How do you get a nanobody to hold on to a patch of beta sheet that mixes greasy side chains with acids and bases, and has loops at its margin? That is the problem posed by this site on a DUF3850 domain-containing protein from Bacillota. Covering nonpolar surface is usually favorable, but any polar group buried along with it gives up water and needs a new partner. All the structures and binding effects here come from computational prediction, with nothing measured at the bench.

The target sequence is: MKEHSLKLRQPYYADVESGKKTFEIRKADRNYEVGDVLILEEVECANDLSYRFTGRNLLRRIVYITDFMQRAGYVVLGLEPYCDDYNVGSESLTTVDEVTAYDPHVDKV

The starting nanobody is: DVQLVESGGGLVQPGGSLRLSCAASGDIFYIPTMGWYRQAPGKQRELVATILSGGLRRYADSVKGRFTISRDNAKNTVYLQMNSLRPEDTAVYYCNARVYNYDDTLKDYWGQGTLVTVSS

Modelled complex:
Amino acid sequence: MKEHSLKLRQPYYADVESGKKTFEIRKADRNYEVGDVLILEEVECANDLSYRFTGRNLLRRIVYITDFMQRAGYVVLGLEPYCDDYNVGSESLTTVDEVTAYDPHVDKV
Amino acid sequence: DVQLVESGGGLVQPGGSLRLSCAASGDIFYIPTMGWYRQAPGKQRELVATILSGGLRRYADSVKGRFTISRDNAKNTVYLQMNSLRPEDTAVYYCNARVYNYDDTLKDYWGQGTLVTVSS
Repeated sequence: MKEHSLKLRQPYYADVESGKKTFEIRKADRNYEVGDVLILEEVECANDLSYRFTGRNLLRRIVYITDFMQRAGYVVLGLEPYCDDYNVGSESLTTVDEVTAYDPHVDKV
Repeated sequence: DVQLVESGGGLVQPGGSLRLSCAASGDIFYIPTMGWYRQAPGKQRELVATILSGGLRRYADSVKGRFTISRDNAKNTVYLQMNSLRPEDTAVYYCNARVYNYDDTLKDYWGQGTLVTVSS
């Protein structure tokens, strides 16, 4: 299981947060797999060339992938809420298996 | 480029405490994730804890209830409070950060490591 950090503009972030938007359309510039986690980082855009991270994020699990009728190199990711490995506060119950599935050293080399 | 500088390692008796710090500096637009990993002799590097910019935390099972990760986003600094230390916590501890540089690329950076030794 891999974790993918992605930027998400405020209007769409709010729609994912509320449950209205249950998918993402993204360039397949990384190997997305069913079971992977998206860390959606909220961004506020001032214009096309200027944005900032607000510091808010959301976790979603990929449960479906299709490229049907998409531009070449783009995929649709079907999402569900995910928070099993992370929590707010000083303690969390995190499995080692999920840690080994997300290994930054393998992805960097 | 980005530099991570760890501090706070050392020799401590079992049951003791240490606080690790790691400050990131350089070409930093945003840091979505900071964390601590460790590597004992003859073992693979393993996750100890991570913390997201939004405050969500993840811990390895072996350290839950004893270690606390925190971060100061204004200082680009991550901390690891290590309590109730055991000999099996002996390792080199590495700081990690996932960083958006100003050219909008997302990269992983690693510190040089700080040695923690737990022995009587």

In the starting model, the binder's CDR1 lays Phe29 and Tyr30 against target Phe53. Its CDR2 covers target Ile39 and Leu59 with Leu52 and Leu56, and pairs Arg58 with target Glu3. Its CDR3 brings Tyr100 and Asp104 up to target Lys7. I label target residues as such, and all other residues and all changes belong to the binder. Each variant is built from and compared with the parent, meaning the best design so far.

Benchmarked against the parent, P32D/R57T ranks lower for predicted binding. Pro32 only grazes target Ser5 and Glu41, as Arg57 does target Asp85, yet the variant has no reliable bound arrangement. A new carboxylate near target Glu41 could be repelled, and proline may help shape CDR1, but the two changes cannot be separated.

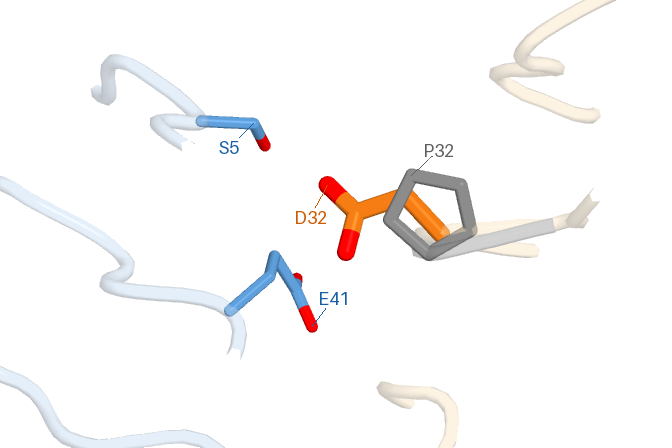
P32D is laid onto the parent's pose near target Ser5 and Glu41, with the old side chain gray, the new one orange and target residues blue. Throughout, dashed lines are the polar contacts of just the one model drawn; a bond that most other predictions lack is treated as absent in the text.

The R57K/Y100H/D104E variant shows poorer computed binding. In the parent, Tyr100 rests on target Lys7 and Phe53, while Asp104 forms a salt bridge to that lysine and a hydrogen bond to target Tyr51. The variant cannot be placed with confidence. The changes look conservative, but a smaller ring or a longer acid could spoil the fit, and the lysine at position 57 may contribute too.

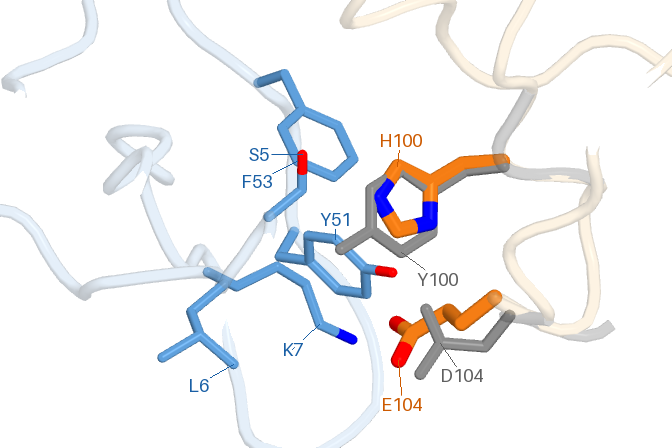
Y100H and D104E are overlaid on the parent's pose beside target Lys7, Tyr51 and Phe53.

With R58I/D108E in place, binding is predicted to be weaker than for the parent. Arg58 pairs with target Glu3 and leans on target Tyr86, whereas Asp108 has no consistent partner. The new pose is uncertain, but isoleucine cannot make a salt bridge, so R58I is the likelier culprit.

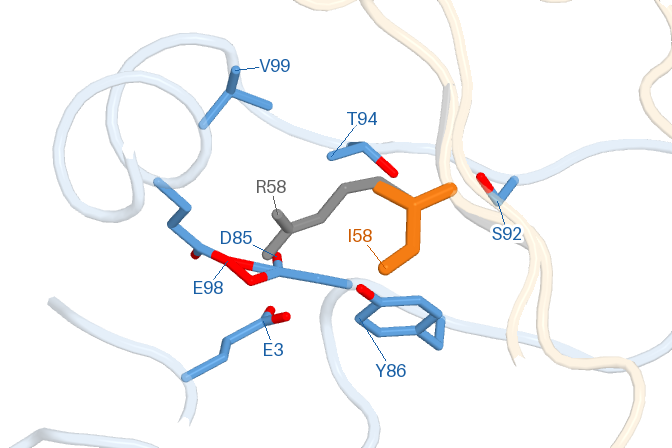
R58I is superimposed on the parent's pose, with target Glu3, Asp85 and Tyr86 among the residues drawn.

Set against the parent, Y30L ranks lower for modelled binding. Tyr30 hydrogen-bonds to target Glu41 and lies against target Phe53 and Gly55, and with leucine no dependable complex emerges. Hydrophobicity alone seems insufficient here, although this change cannot tell us whether the hydroxyl or the ring matters more.

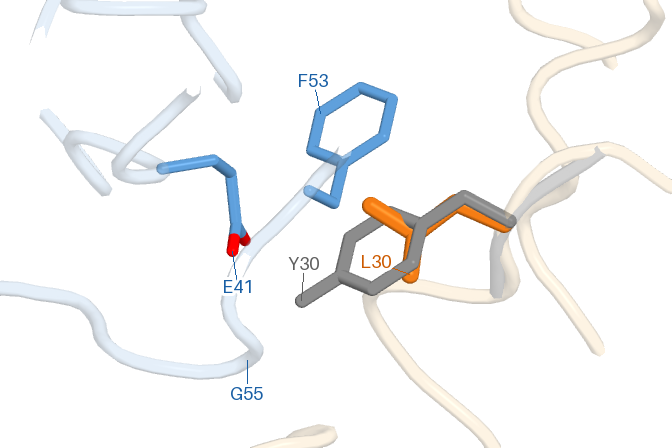
Y30L is laid onto the parent's pose next to target Glu41, Phe53 and Gly55.

The Y100D variant shows poorer predicted binding. It removes the ring that covers target Lys7 and Phe53, and its placement is unresolved. An acid beside a lysine looks attractive on paper, but much of a lysine side chain is hydrocarbon, and this spot probably needs broad packing more than another charge.

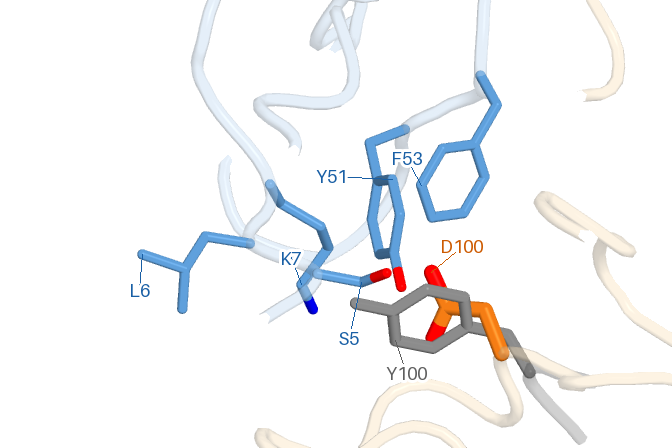
Y100D is overlaid on the parent's pose near target Lys7, Tyr51 and Phe53.

With R57Y/Y100W in place, computed binding is stronger, and this variant becomes the parent. The binder settles differently: Trp100 still covers target Lys7 and Phe53 and also reaches target Ser5, Leu6 and Glu41. Where Arg57 only brushed target Asp85, Tyr57 makes a main-chain hydrogen bond with the backbone of target Asn87 and sits against that residue and target Gly89. Arg58 also gains contact with target Asp85. The wider indole and the backbone pairing are both plausible gains, and neither can take sole credit.

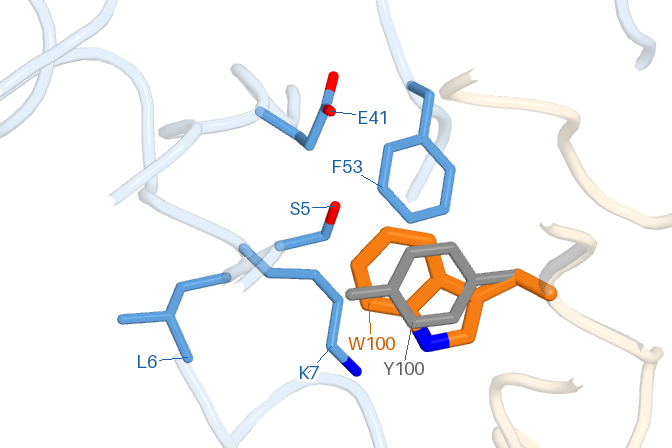
Y100W is shown with the old binder laid onto the new pose, among target Ser5, Leu6, Lys7, Glu41 and Phe53.

Compared with that parent, S53M ranks higher for predicted binding and is carried forward. Ser53 hydrogen-bonds to target Asn57 and to the backbone of target Gly55. Met53 instead rests on that glycine and holds the asparagine through its own backbone, while neighboring Gly54 loses its main-chain bond to target Gly55. Exposed hydrogen bonds compete with water, so trading some for nonpolar contact may pay, though the contacts alone do not settle the reason.

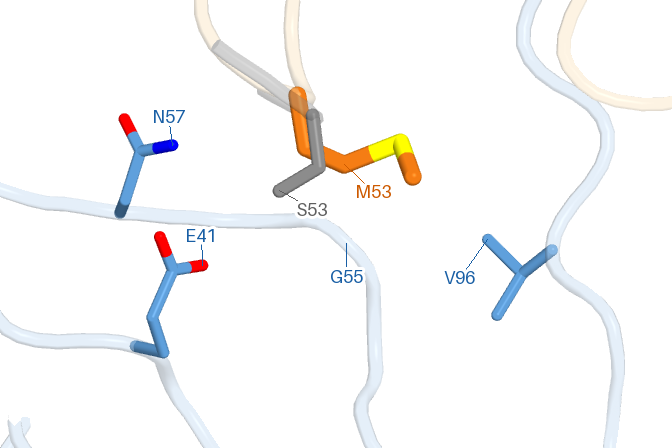
S53M is shown with target Glu41, Gly55, Asn57 and Val96.

The L52I/L106H variant shows far poorer modelled binding. Leu52 nestles among target Ile39, Leu59 and Tyr86, and Leu106 touches target Ser5. No convincing pose survives the changes. Isoleucine branches closer to the backbone and may fit the hydrophobic patch badly, but the more polar histidine could also be responsible.

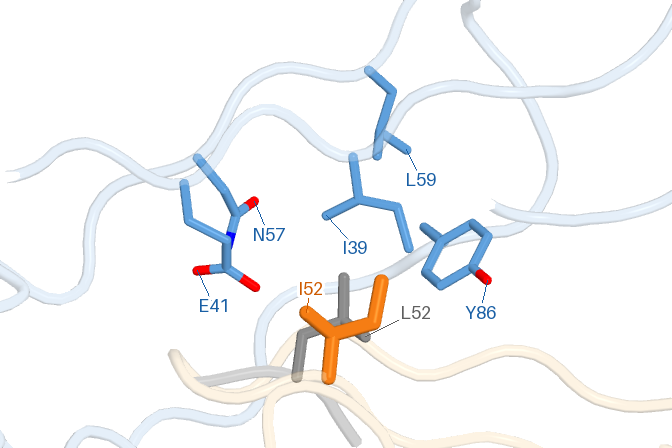
L52I is shown among target Ile39, Leu59 and Tyr86.

With L52Y in place, binding is expected to be weaker than for the parent. Tyr52 still meets target Ile39 and Leu59 and adds a hydrogen bond to target Glu3, but loses contact with target Tyr86. Elsewhere, Asn73 picks up target Leu93. New contacts evidently need not mean a better design, and my reading is that leucine matches the shape of this patch more closely.

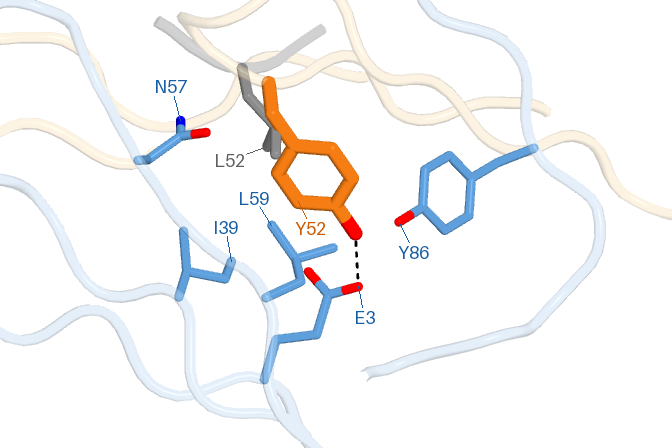
L52Y is shown with target Glu3, Ile39, Leu59 and Tyr86.

Benchmarked against the parent, L52D/L56Y ranks lower for computed binding. Asp52 gives up the hydrophobic patch for a hydrogen bond to target Asn57. Tyr56 keeps the leucine's contact with target Val88, loses target Tyr86 and bonds to target Asp84. The binder moves, gaining backbone bonds to target Gly89 and Glu91 and bringing Leu47 onto target Tyr86, but Tyr30 lets go of target Glu41. The new loop contacts apparently do not repay what is lost on the sheet.

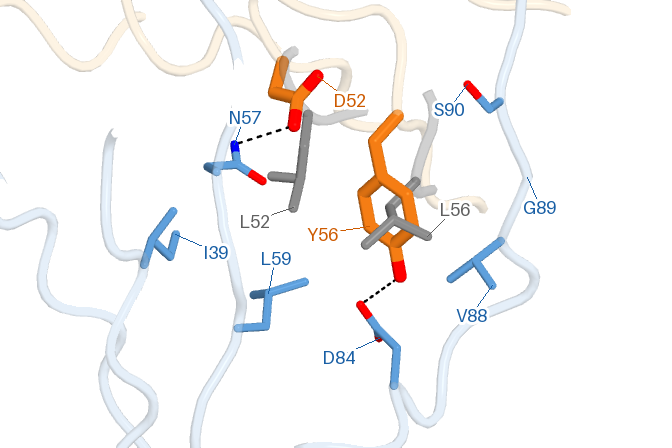
L52D and L56Y are shown with target Ile39, Asn57, Leu59, Asp84 and Val88.

The F29N/G55E/R98I variant shows better predicted binding and becomes the parent. Phe29 touches target Tyr51, Phe53, Val99 and Ala101, of which Asn29 keeps only the phenylalanine. Glu55 skims target Asn87, much as the glycine skimmed that loop, and Ile98 loses the arginine's hydrogen bond to target Ser5. In the adjusted pose, Asp104 gains packing against target Tyr51. These contacts, mostly losses, do not explain the improvement or identify which change delivers it.

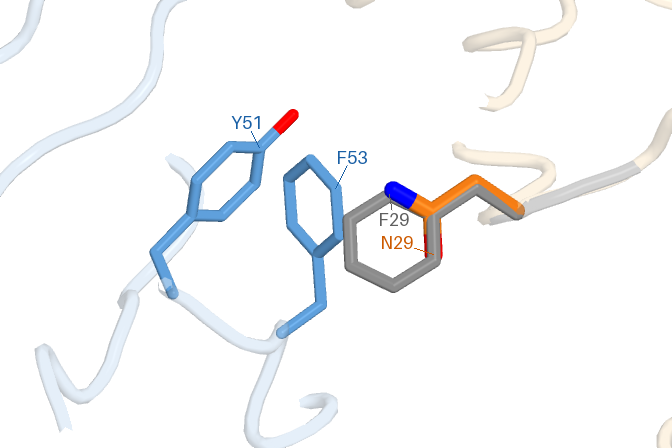
F29N is shown beside target Tyr51 and Phe53, with the old binder laid onto the new pose.

With R58L in place, modelled binding is far weaker than for the new parent. Leucine cannot reproduce the arginine's salt bridge to target Glu3, may be too short to reach target Tyr86, and yields no trustworthy pose. Because this change stands alone, it supports the earlier suspicion about R58I: the position seems to need a long, positively charged side chain.

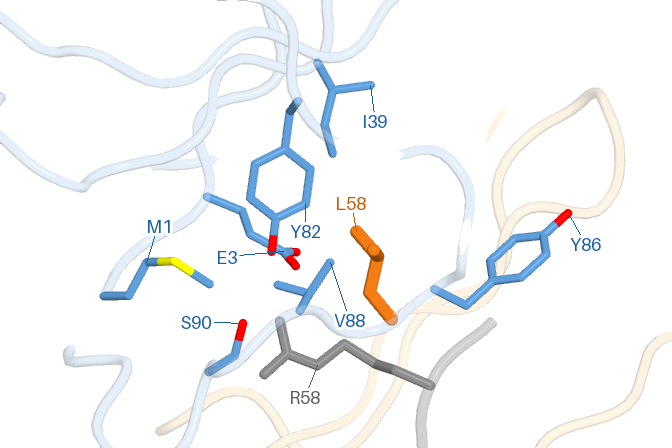
R58L is shown with surrounding target residues including Glu3, Ile39 and Tyr86.

Against the parent, N29F/P32A/Y57R ranks far lower for predicted binding. The residues replaced touch target Phe53, Ser5 and Asn87 respectively, and the variant's own contacts cannot be assigned reliably. Two changes merely restore starting residues, which is no guarantee of safety in an altered background. Losing proline's rigidity or disturbing the backbone pairing at position 57 could each contribute.

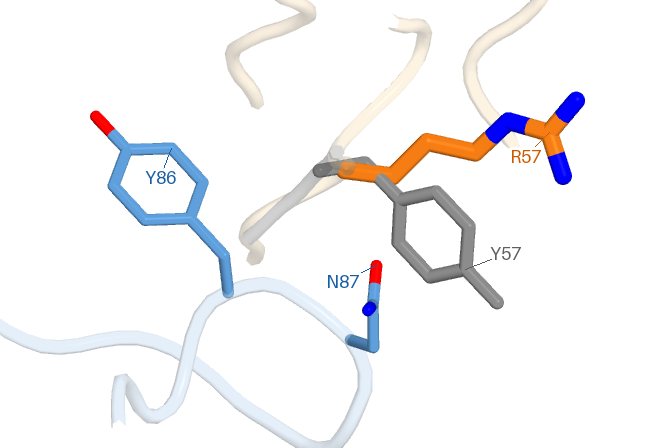
Y57R is laid onto the parent's pose beside target Tyr86 and Asn87.

The L52D/E55D/L56F variant shows much poorer computed binding. No clear pose emerges, so the parent's contacts are the only guide: Glu55 is peripheral, while Leu52 and Leu56 both lean on target Tyr86. I suspect Asp52 most, since a charge against target Ile39 and Leu59 would be costly to bury, though it is not tested alone.

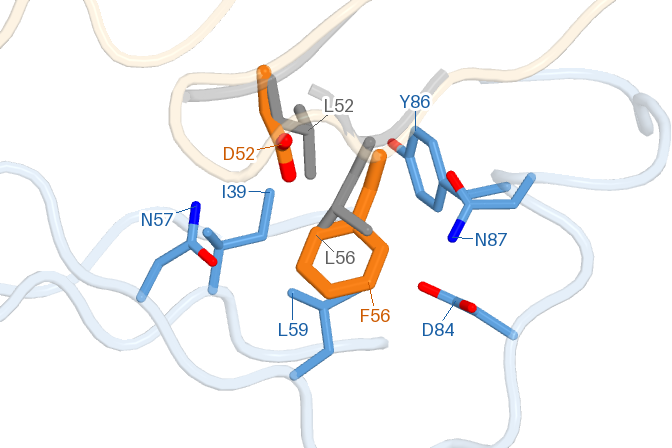
L52D and L56F are overlaid on the parent's pose near target Ile39, Leu59 and Tyr86.

With Y30R/L52I/L106S in place, binding is predicted to be far weaker than for the parent. This removes the tyrosine that bonds to target Glu41, reshapes the side chain on the hydrophobic patch and shrinks the one on target Ser5, leaving the binder without a credible placement. Both variants carrying L52I fare very badly, but both also replace Leu106, so the blame remains unassigned.

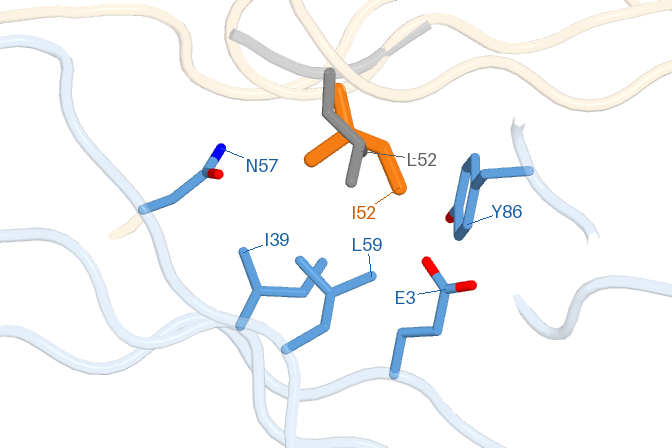
L52I is superimposed on the parent's pose among target Ile39, Leu59 and Tyr86.

Relative to the parent, T33R/L52A/Y57S ranks far lower for modelled binding. Thr33 hardly reaches target Ser5 and Ile39, whereas Arg33 forms a salt bridge with target Glu3, and the repositioned binder brings Tyr37 onto target Leu93. However, Ala52 no longer covers the hydrophobic patch, Ser57 lacks the backbone bond to target Asn87, and Leu56 comes off target Tyr86. A new ion pair seems poor compensation for loosening so much of CDR2.

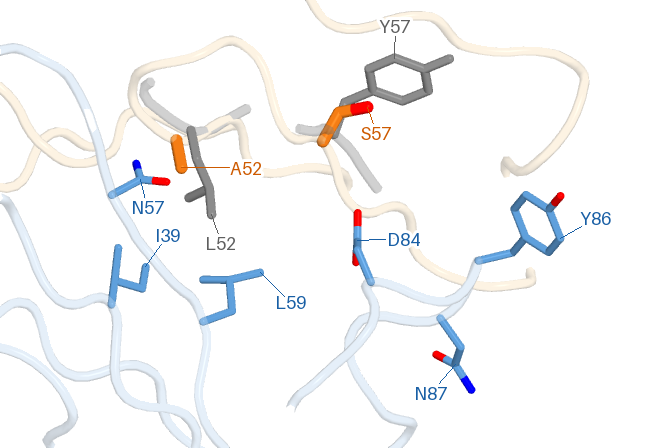
Y57S and L52A are shown with target Ile39, Leu59, Asp84, Tyr86 and Asn87.

The M53S/Y57R variant shows poorer predicted binding. Ser53 still hydrogen-bonds to target Asn57, but Arg57 loses the pairing with target Asn87 and only brushes target Asp84. As the binder shifts, Leu52 and Leu56 leave target Tyr86, with Leu56 moving to target Asp84 and Leu47 meeting target Val88. Undoing the favorable S53M may account for part of the loss, and the altered hold on the loop may add to it.

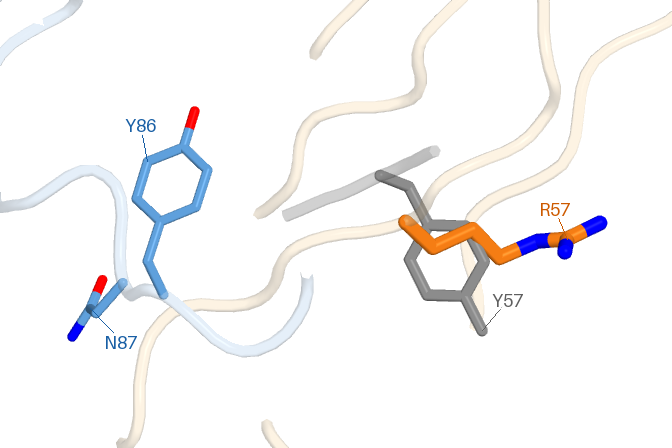
Y57R is shown next to target Tyr86 and Asn87.

With D104W in place, computed binding is far weaker than for the parent. Asp104 pairs with target Lys7 and both hydrogen-bonds to and rests on target Tyr51. Tryptophan removes the charge, adds considerable bulk and leaves the pose undetermined. A residue accommodated at position 100 thus appears unsuitable at this nearby polar contact.

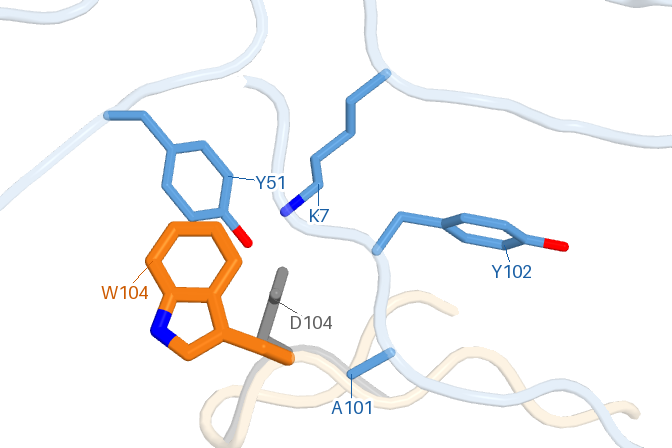
D104W is laid onto the parent's pose near target Lys7, Tyr51, Ala101 and Tyr102.

Benchmarked against the parent, Y57S ranks about equally for predicted binding, so the parent keeps Tyr57. The pose moves, but Ser57 preserves the main-chain pairing with target Asn87 and replaces the ring's packing with a hydrogen bond to that residue's backbone. This suggests that the pairing matters more than the ring, and that serine alone is unlikely to explain the large drop with T33R/L52A/Y57S.

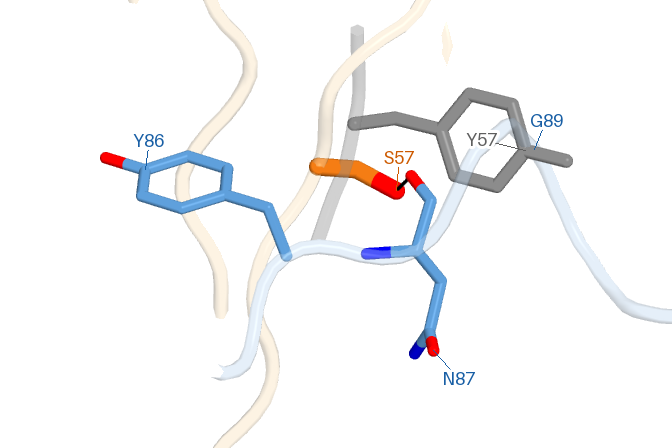
Y57S is shown with target Tyr86, Asn87 and Gly89.

The best design overall carries F29N/S53M/G55E/R57Y/R98I/Y100W. It ranks far above the start for predicted binding, although confidence in its modelled interface is only moderate.

Its sequence is: DVQLVESGGGLVQPGGSLRLSCAASGDINYIPTMGWYRQAPGKQRELVATILMGELYRYADSVKGRFTISRDNAKNTVYLQMNSLRPEDTAVYYCNAIVWNYDDTLKDYWGQGTLVTVSS

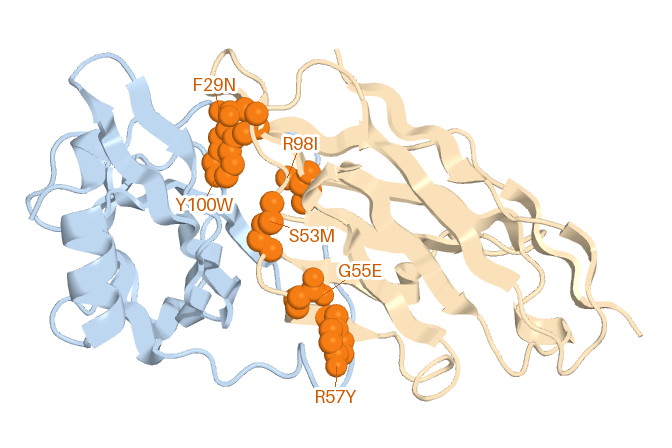
The whole final complex is shown with the target pale blue, the binder pale orange and the side chains that differ from the start as orange spheres.

For your own designs, the predictions favor a hydrophobic CDR2 contact supported by well-placed charges. Keep Leu52 on target Ile39, Leu59 and Tyr86, with Leu56 alongside. Keep Arg58 opposite target Glu3 and Asp104 opposite target Lys7 and Tyr51, since a single nonpolar replacement at either position is heavily penalized. Around target Glu41 and Phe53, the models favor aromatics: tyrosine at position 30 and a broad ring at position 100, where the best design has tryptophan. They prefer methionine to serine at position 53, and accept tyrosine or serine at position 57 provided the backbone still pairs with target Asn87.

The support for Asn29, Glu55 and Ile98 comes only as a group, and the case for retaining Pro32 and Leu106 also rests on combined changes. The predictions argue against aliphatic residues at positions 30 and 58, an acid at position 100 and a bulky aromatic at position 104. Be wary of replacing Leu52 at all, because every variant that does so ranks lower, even when it gains a hydrogen bond or salt bridge.